# Reshaping a helical minibinder against a MarR regulator

The target, a MarR-family DNA-binding transcriptional regulator from Rhodoblastus acidophilus: MTDQAFTLDDRDYAALADFRAALRAFLAFSEARAVEVGLSPQQHQALLAIRGAPGAEATIGYVAERLILKPHSASELISRLEALDLVARRASETDRRKTTLVLTERAADLLGELSAIHREEIRRLKPLLLELLDRFG

The starting design, an 88-residue minibinder: SFRELLRALRALMRRILNLLNQFEDVLERMAEREARAAAEGEDEDDEDEDADAAADEREYQRLDRELEAALDEFERLRRMLERARRAQ

Structure prediction before any mutation:
């Protein structure tokens, strides 16, 4: 009898399904926004990695590590971003024999737009998910 | 057991909400930084602001990956709970 207090009804399973659907839609929406501005999800993640590189020292090796890519795959990705005028190469300020990656103004603008959209969508999503969690169980 | 699955699933839902809170906090810091730069003009030699901005970008990427992984785990646990329901 007391163990039956943890039995779920159809409304509980519906809340779980709605929670999953809302979160899945949010992730799909985020990917769709990047595609609309001409970025694959992998290209978007590469730009974020370059902007976030410690000490402003983004190398192809750093991008490969962050994205879990083989070195040649990261090199090809960077070359595509360079061809799109989203990434540029320059000599490192600390070691001129080293080449670092920097974002172009165009890439910075695109990332800013995507971040703003992402922030607003999270703000809309959180109250819904909290309501579903409170109903579940 | 069914109870353990239920508790794990609730804990994961709360973890997802906590990840979203952290995500929003990072995005707010980024937006505030951009607003300050626009209002005050560019300061190209502010190394502390650059380090903070880079750290926020790394945190954004971590949270994005963790959220995707959490969704995958949520679906796994939901399916296990559904099977346990049918077995009764």
């Amino acid at each position: 009898m007391t163990d039956q207090a943890f039995t779920l009804d159809d409304r509980d399973y519906a809340a779980l399904a709605d929670f999953r659907a809302a979160l899945r839609a949010f992730l799909a929406f985020s990917e769709a926004r990047a595609v609309e501005v001409g970025l694959s999800p992998q290209q978007h993640q590469a730009l974020l990695a370059i902007r976030g590189a410690p000490g402003a020292e983004a190398t192809i090796g750093y991008v490969a590590e962050r994205l879990i890519l083989k070195p040649h795959s990261a090199s090809e990705l960077i070359s595509r971003l360079e061809a799109l005028d989203l990434v540029a190469r320059r000599a490192s300020e600390t070691d001129r024999r080293k080449t670092t990656l920097v974002l172009t103004e165009r890439a910075a603008d695109l990332l800013g737009e995507l971040s703003a959209i992402h922030r607003e969508e999270i703000r809309r999503l959180k109250p819904l998910l909290l309501e579903l969690l409170d109903r579940f169980g | 057991s069914f109870r353990e699955l239920l508790r794990a699933l609730r804990a994961l839902m709360r973890r997802i909400l906590n990840l979203l809170n952290q995500f929003e906090d990072v995005l707010e810091r980024m937006a505030e930084r951009e607003a300050r730069a626009a209002a005050e003009g560019e300061d190209e030699d502010d190394e502390d602001e650059d380090a903070d901005a880079a750290a926020d970008e790394r945190e954004y990427q971590r949270l994005d990956r963790e959220l995707e992984a959490a969704l995958d785990e949520f679906e796994r646990l939901r399916r296990m709970l559904e099977r346990a329901r049918r077995a009764q």

The binder's first helix runs along a largely hydrophobic surface, from target F6 and L8 past F19, L133 and F136 to I122. Its second helix meets target L16, R20, L23 and L27, then reaches L48 and G52. All structures and outcomes here are computed predictions, with no binding measured. Each round modifies the incumbent, the best design so far, and is compared with it.

## Round 1: R58M and F74Y

With R58M and F74Y in the second helix, the ranking holds about level. M58 gives up arginine's hydrogen bond to the backbone of target G52. Y74 keeps phenylalanine's contacts with target L16, F19 and R20 and adds a hydrogen bond to the L16 backbone. Neither replacement is kept.

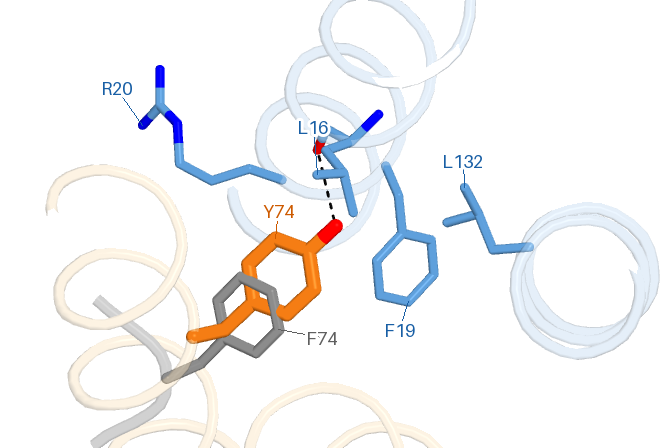
F74Y beside target L16, F19 and R20, with the old side chain gray, the new one orange and target residues blue. In every panel, a dashed line is a polar contact in that particular model; only those that persist from model to model count as bonds in the text.

## Round 2: I16Y and N21I

I16Y and N21I, both in the first helix, are predicted to weaken binding. Y16 still touches target F19 and L23 and now reaches L129, but I21 cannot make asparagine's hydrogen bond to target K126. The extra bulk or the lost bond could be responsible.

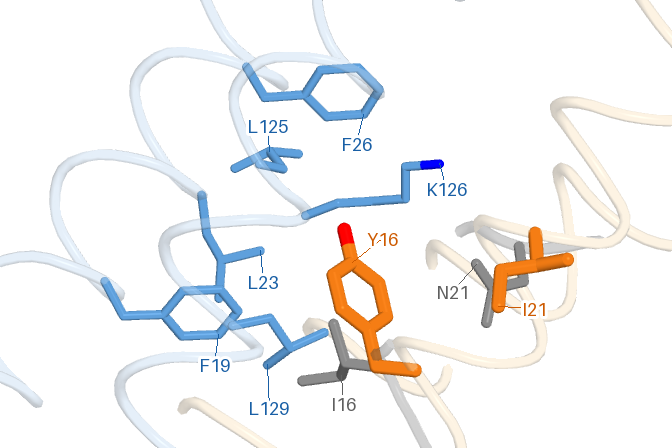
I16Y and N21I near target F19, L23, K126 and L129.

## Round 3: E68R and F74Y

Pairing E68R with F74Y leaves predicted affinity essentially unchanged. E68 only grazes target L27, whereas R68 rests against it and bonds to its backbone. Y74 again bonds to the target L16 backbone, yet these added hydrogen bonds bring no net gain.

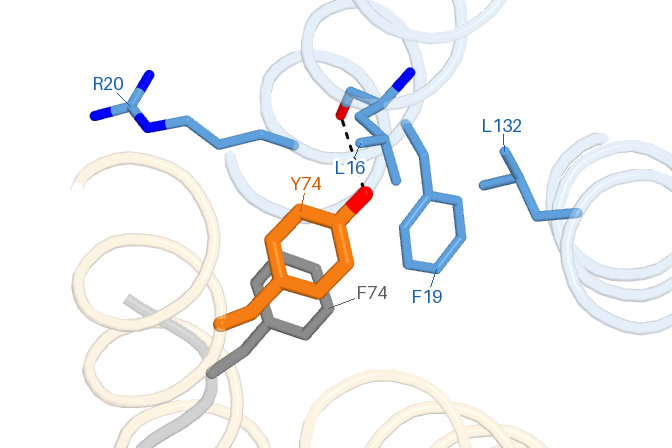
F74Y with target L16, F19 and R20.

## Round 4: L20Y and D64H

Under L20Y and D64H, the modelled interface deteriorates. In the first helix, Y20 extends leucine's contacts with target I122, L125 and K126 to L23 and L129. In the second, H64 loses aspartate's hydrogen bond to target Q45. Wider contact does not guarantee a better fit, though either replacement could be at fault.

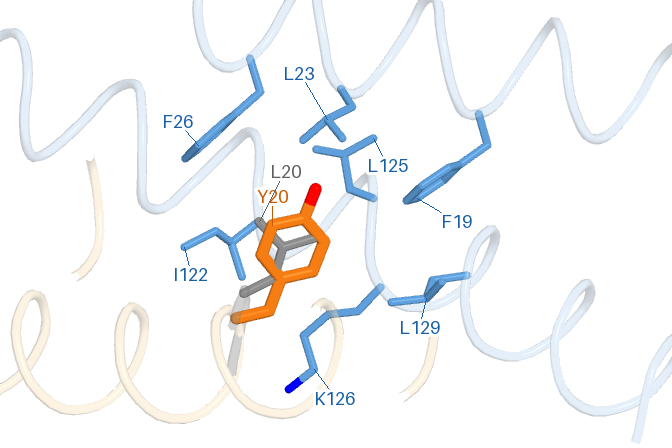
L20Y among target L23, I122, L125, K126 and L129.

## Round 5: F2L

F2L, at the binder's N-terminus, ranks about the same. Phenylalanine lies against target L8, while leucine merely brushes target F6, suggesting that the original contact contributes little.

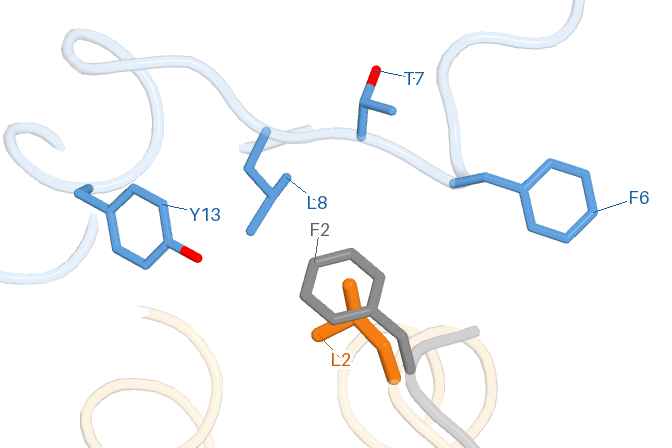
F2L near target F6 and L8.

## Round 6: R3F, R10K and E24L

R3F, R10K and E24L in the first helix are computed to be neutral together. F3 stays against target F6 but drops the salt bridge to target D3. K10 preserves arginine's bond to the target F136 backbone. L24 trades salt bridges with target R123 and K126 for packing against R119, I122 and R123, which may compensate.

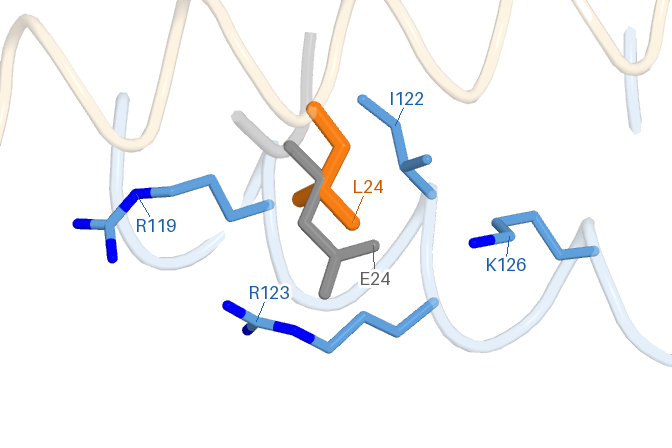
E24L beside target R119, I122, R123 and K126.

## Round 7: M13Y and D72Y

With M13Y and D72Y, predicted affinity falls. M13, in the first helix, nestles among target F19, L133 and F136, and tyrosine additionally reaches L129 and L132. Binder position 72 makes no lasting contact with either side chain. Suspicion therefore falls on a bulky, polar-tipped ring in a greasy pocket, although the pair is not separated.

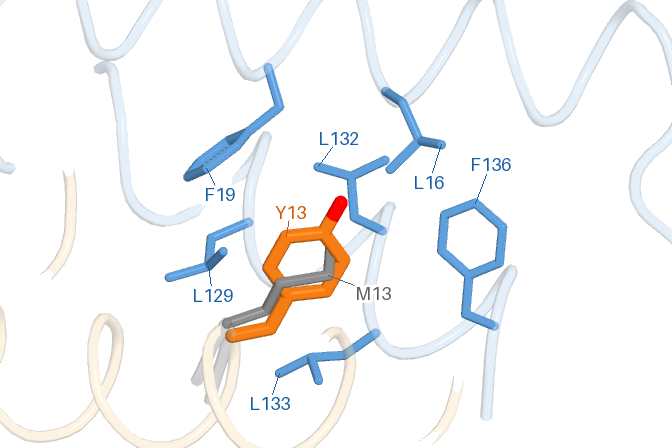
M13Y among target F19, L129, L132, L133 and F136.

## Round 8: R58V

R58V makes little difference to the ranking. Valine loses arginine's hydrogen bond to target G52 and its packing against P54, so those contacts look dispensable.

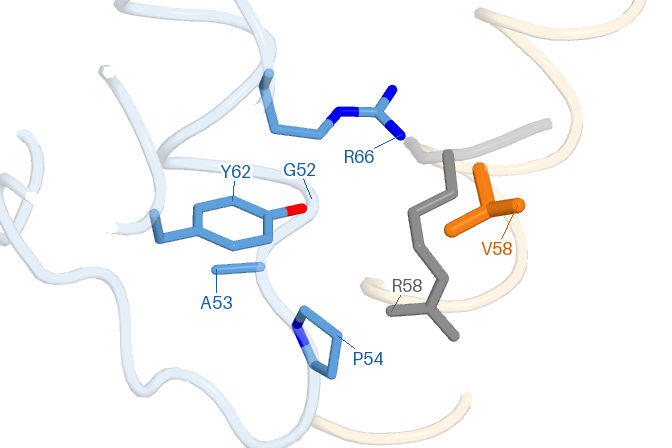
R58V near target G52 and P54.

## Round 9: M13K

M13K alone is predicted to weaken binding sharply. Lysine loses methionine's contact with target F19 and sits among L129, L132, L133 and F136, bonding to the L132 backbone. That bond probably cannot repay the cost of burying a charge among hydrophobic side chains.

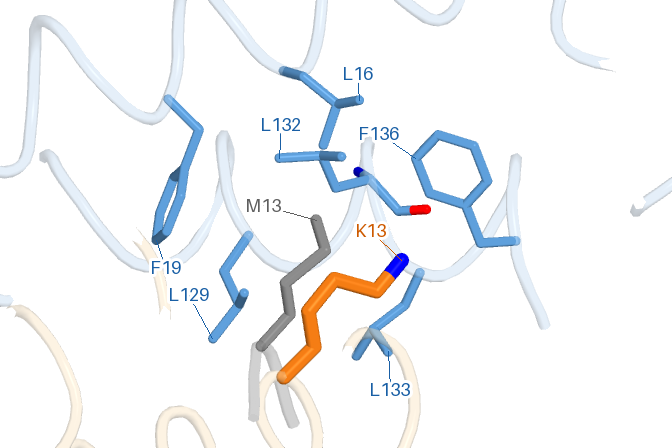
M13K with target F19, L129, L132, L133 and F136.

## Round 10: R58K

After R58K, predicted affinity stays about where it was. Lysine keeps the charge but has no steady hold on the target, further evidence that arginine's grip on target G52 matters little.

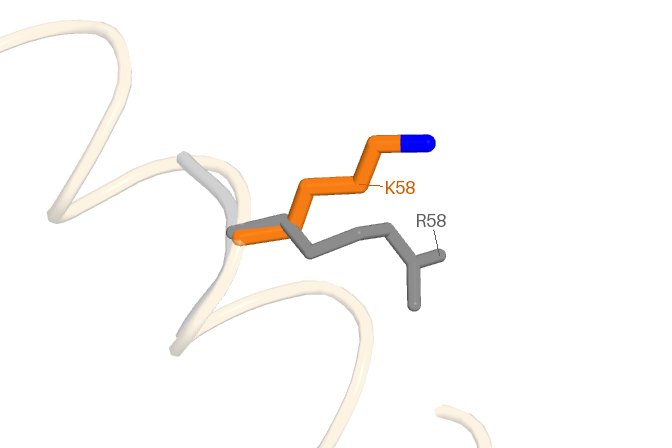
R58K, with the old binder overlaid on the new pose and no target residue near enough to draw.

## Round 11: L9K

L9K, in the first helix, is computed to be unfavorable. Both side chains touch target L16, but lysine brings a charge to that nonpolar contact, a plausible cause of the drop.

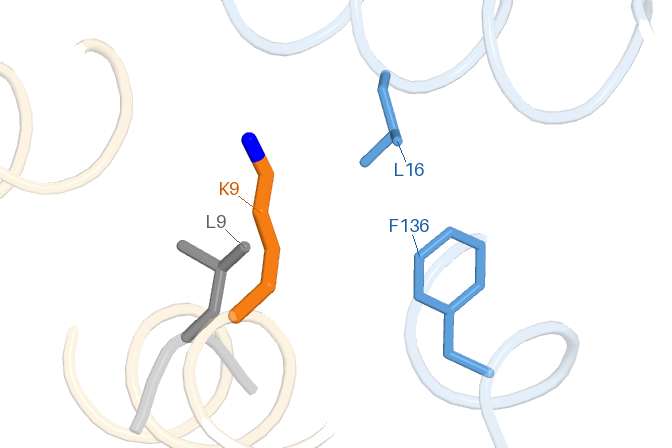
L9K beside target L16 and F136.

## Round 12: M13E, L20E and A54V

The combination of M13E, L20E and A54V ranks far lower. No reliable pose emerges, so the new contacts are unknown. A54 had rested on target G52, while M13 and L20 occupied the hydrophobic patches around target F19 and I122. Placing carboxylates in both patches is the likeliest problem.

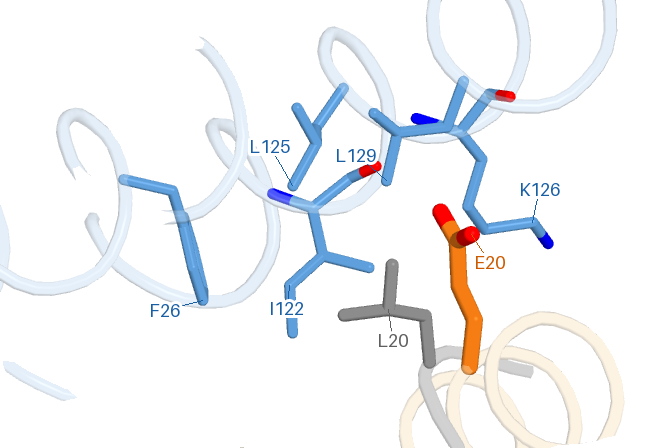
L20E near target I122, L125 and K126, with the variant superimposed on the earlier design's pose.

## Round 13: L6V

With L6V in the first helix, the modelled interface improves. Valine retains leucine's contacts with target L8 and F136 and adds target F6. The shorter, branched side chain may settle more snugly into this corner. This design becomes the incumbent.

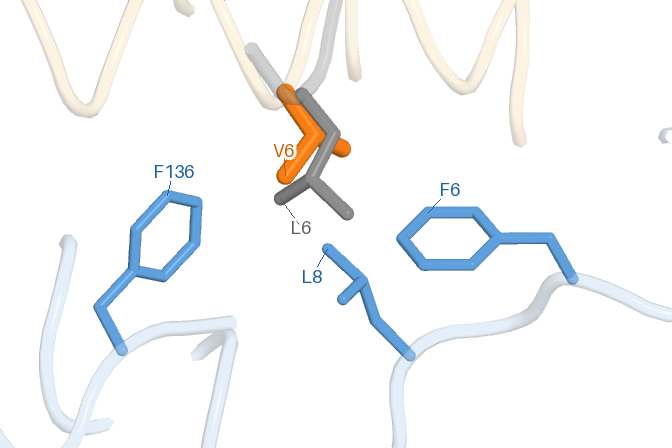
L6V among target F6, L8 and F136.

## Round 14: L71Q

L71Q, in the second helix, leaves the ranking about unchanged. Glutamine lies against target L23 and L27 just as leucine does, so this spot seems to tolerate a neutral polar group. The incumbent keeps its leucine.

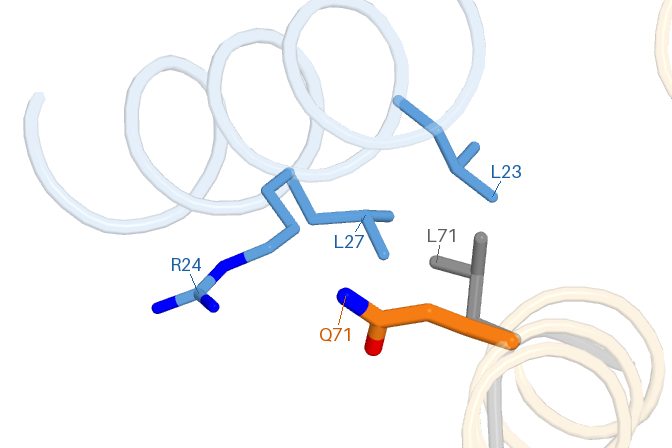
L71Q beside target L23, R24 and L27.

## Round 15: F2W, E24R and E28Y

Together, F2W, E24R and E28Y lower predicted affinity. W2 bonds to the target F6 backbone, and Y28 largely loses glutamate's contact with target R119. R24 forfeits the salt bridges to target R123 and K126 and puts a positive charge beside K126. Since leucine was tolerated there in round 6, repulsion is a likelier explanation than the lost bridges alone.

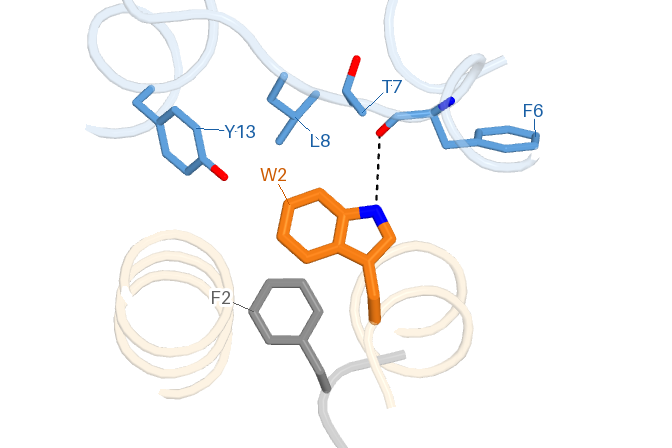
F2W near target F6 and L8.

## Round 16: E34F and Q61R

E34F and Q61R are predicted to strengthen binding. Late in the first helix, E34 has no steady partner, but F34 fits among target L48, R51, A108, L111 and G112. In the second helix, R61 exchanges glutamine's hydrogen bonds to target Q45 and the R66 side chain for one to the R66 backbone, despite the like charges. The newly filled pocket is the more appealing explanation, but neither replacement is tested alone. Both join the incumbent.

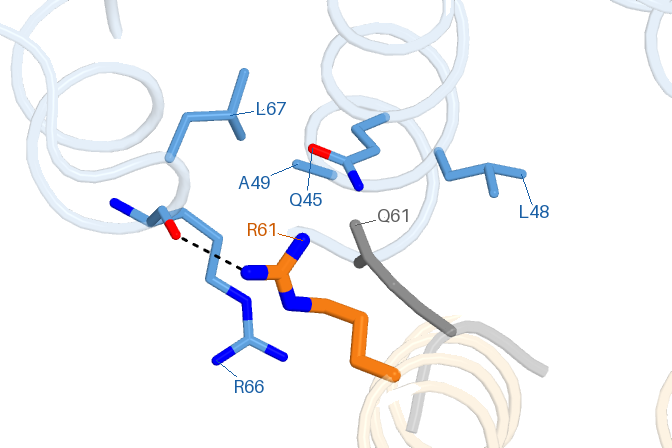
Q61R near target Q45, A49 and R66.

## Round 17: R10L, M13A and F34Y

With R10L, M13A and F34Y, predicted affinity falls steeply. L10 loses arginine's hydrogen bonds to the backbone of target L133 and F136. A13 reaches only target L133, leaving F19 and F136 behind. Y34 retains only target R51 from phenylalanine's pocket. Each of these losses could contribute.

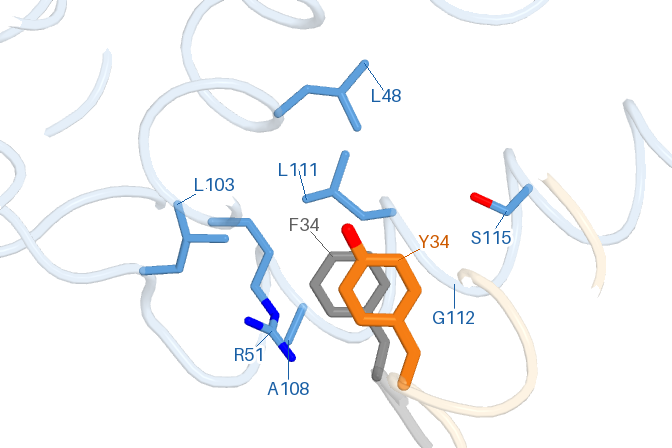
F34Y with target L48, R51, A108, L111 and G112.

## Round 18: D43P, L71Q and R78E

The design carrying D43P, L71Q and R78E ranks higher. Binder position 43, in the connecting loop, has no stable target contact before or after, and Q71 keeps leucine's contacts with target L23 and L27. In the second helix, E78 turns a like-charge encounter with target R20 into a salt bridge, although binder E75 loses its own bridge to R20. As L71Q alone was neutral, the charge reversal is a plausible driver, though proline may also help by stiffening the loop. All three are carried forward.

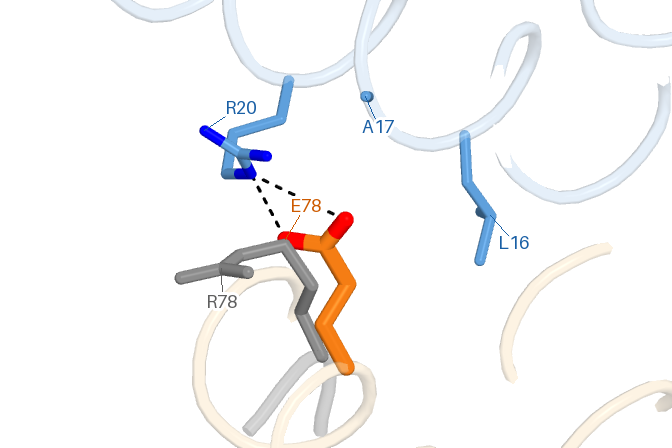
R78E beside target L16, A17 and R20.

## Round 19: R33L, D50N and R58K

R33L, D50N and R58K are computed to be unfavorable as a set. L33 removes a positive charge near target R51, but N50, in the second helix, reduces aspartate's salt bridge with R51 to a hydrogen bond. Binder position 58 only skims target R66 either way. The lost bridge may outweigh the relieved repulsion.

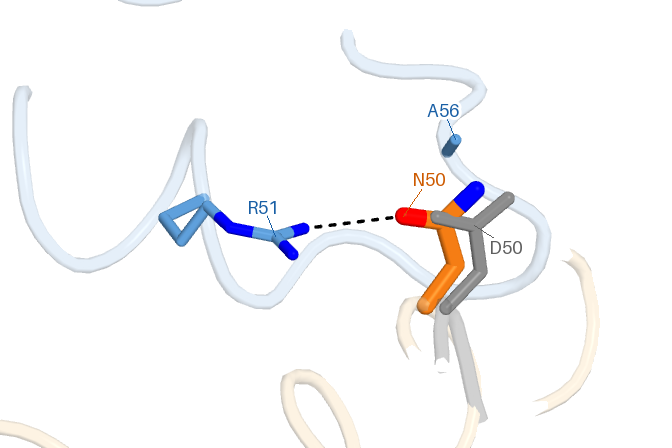
D50N near target R51 and A56.

## The final design

The round 18 design is the overall best, carrying L6V, E34F, D43P, Q61R, L71Q and R78E. It ranks far above the start, and its interface is predicted with confidence.

Its sequence: SFRELVRALRALMRRILNLLNQFEDVLERMAERFARAAAEGEPEDDEDEDADAAADEREYRRLDRELEAAQDEFERLERMLERARRAQ

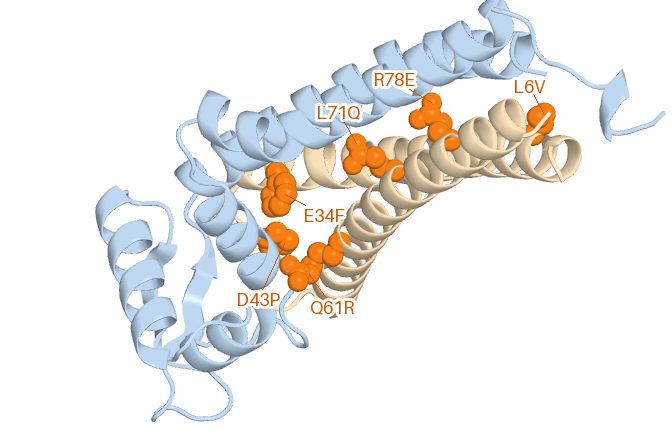
The final complex, with the target pale blue, the binder pale orange and side chains that differ from the start as orange spheres.

## What this target wants

The predictions favor a hydrophobic face on the binder's first helix: compact V6 against target F6, L8 and F136, L9 against target L16, and M13 among target F19, L133 and F136. Binder I16 and L20 continue that face, and F34 fills the pocket by target L48 and L111. On the second helix, F74 covers target L16 and F19.

Around this core, the better-ranked designs answer target R20, R51 and K126 with acidic side chains at binder positions 78, 50 and 24, and keep R10 bonded to the target's C-terminal backbone. Much of this evidence comes from combined replacements. Binder positions 2, 58 and 71 appear more forgiving.

The clearest thing to avoid is charge in the hydrophobic face, since lysine alone at binder position 9 or 13 lowers predicted affinity. Designs with tyrosine at 13, 16, 20 or 34, alanine at 13, or arginine at 24 also rank lower, though always alongside other changes.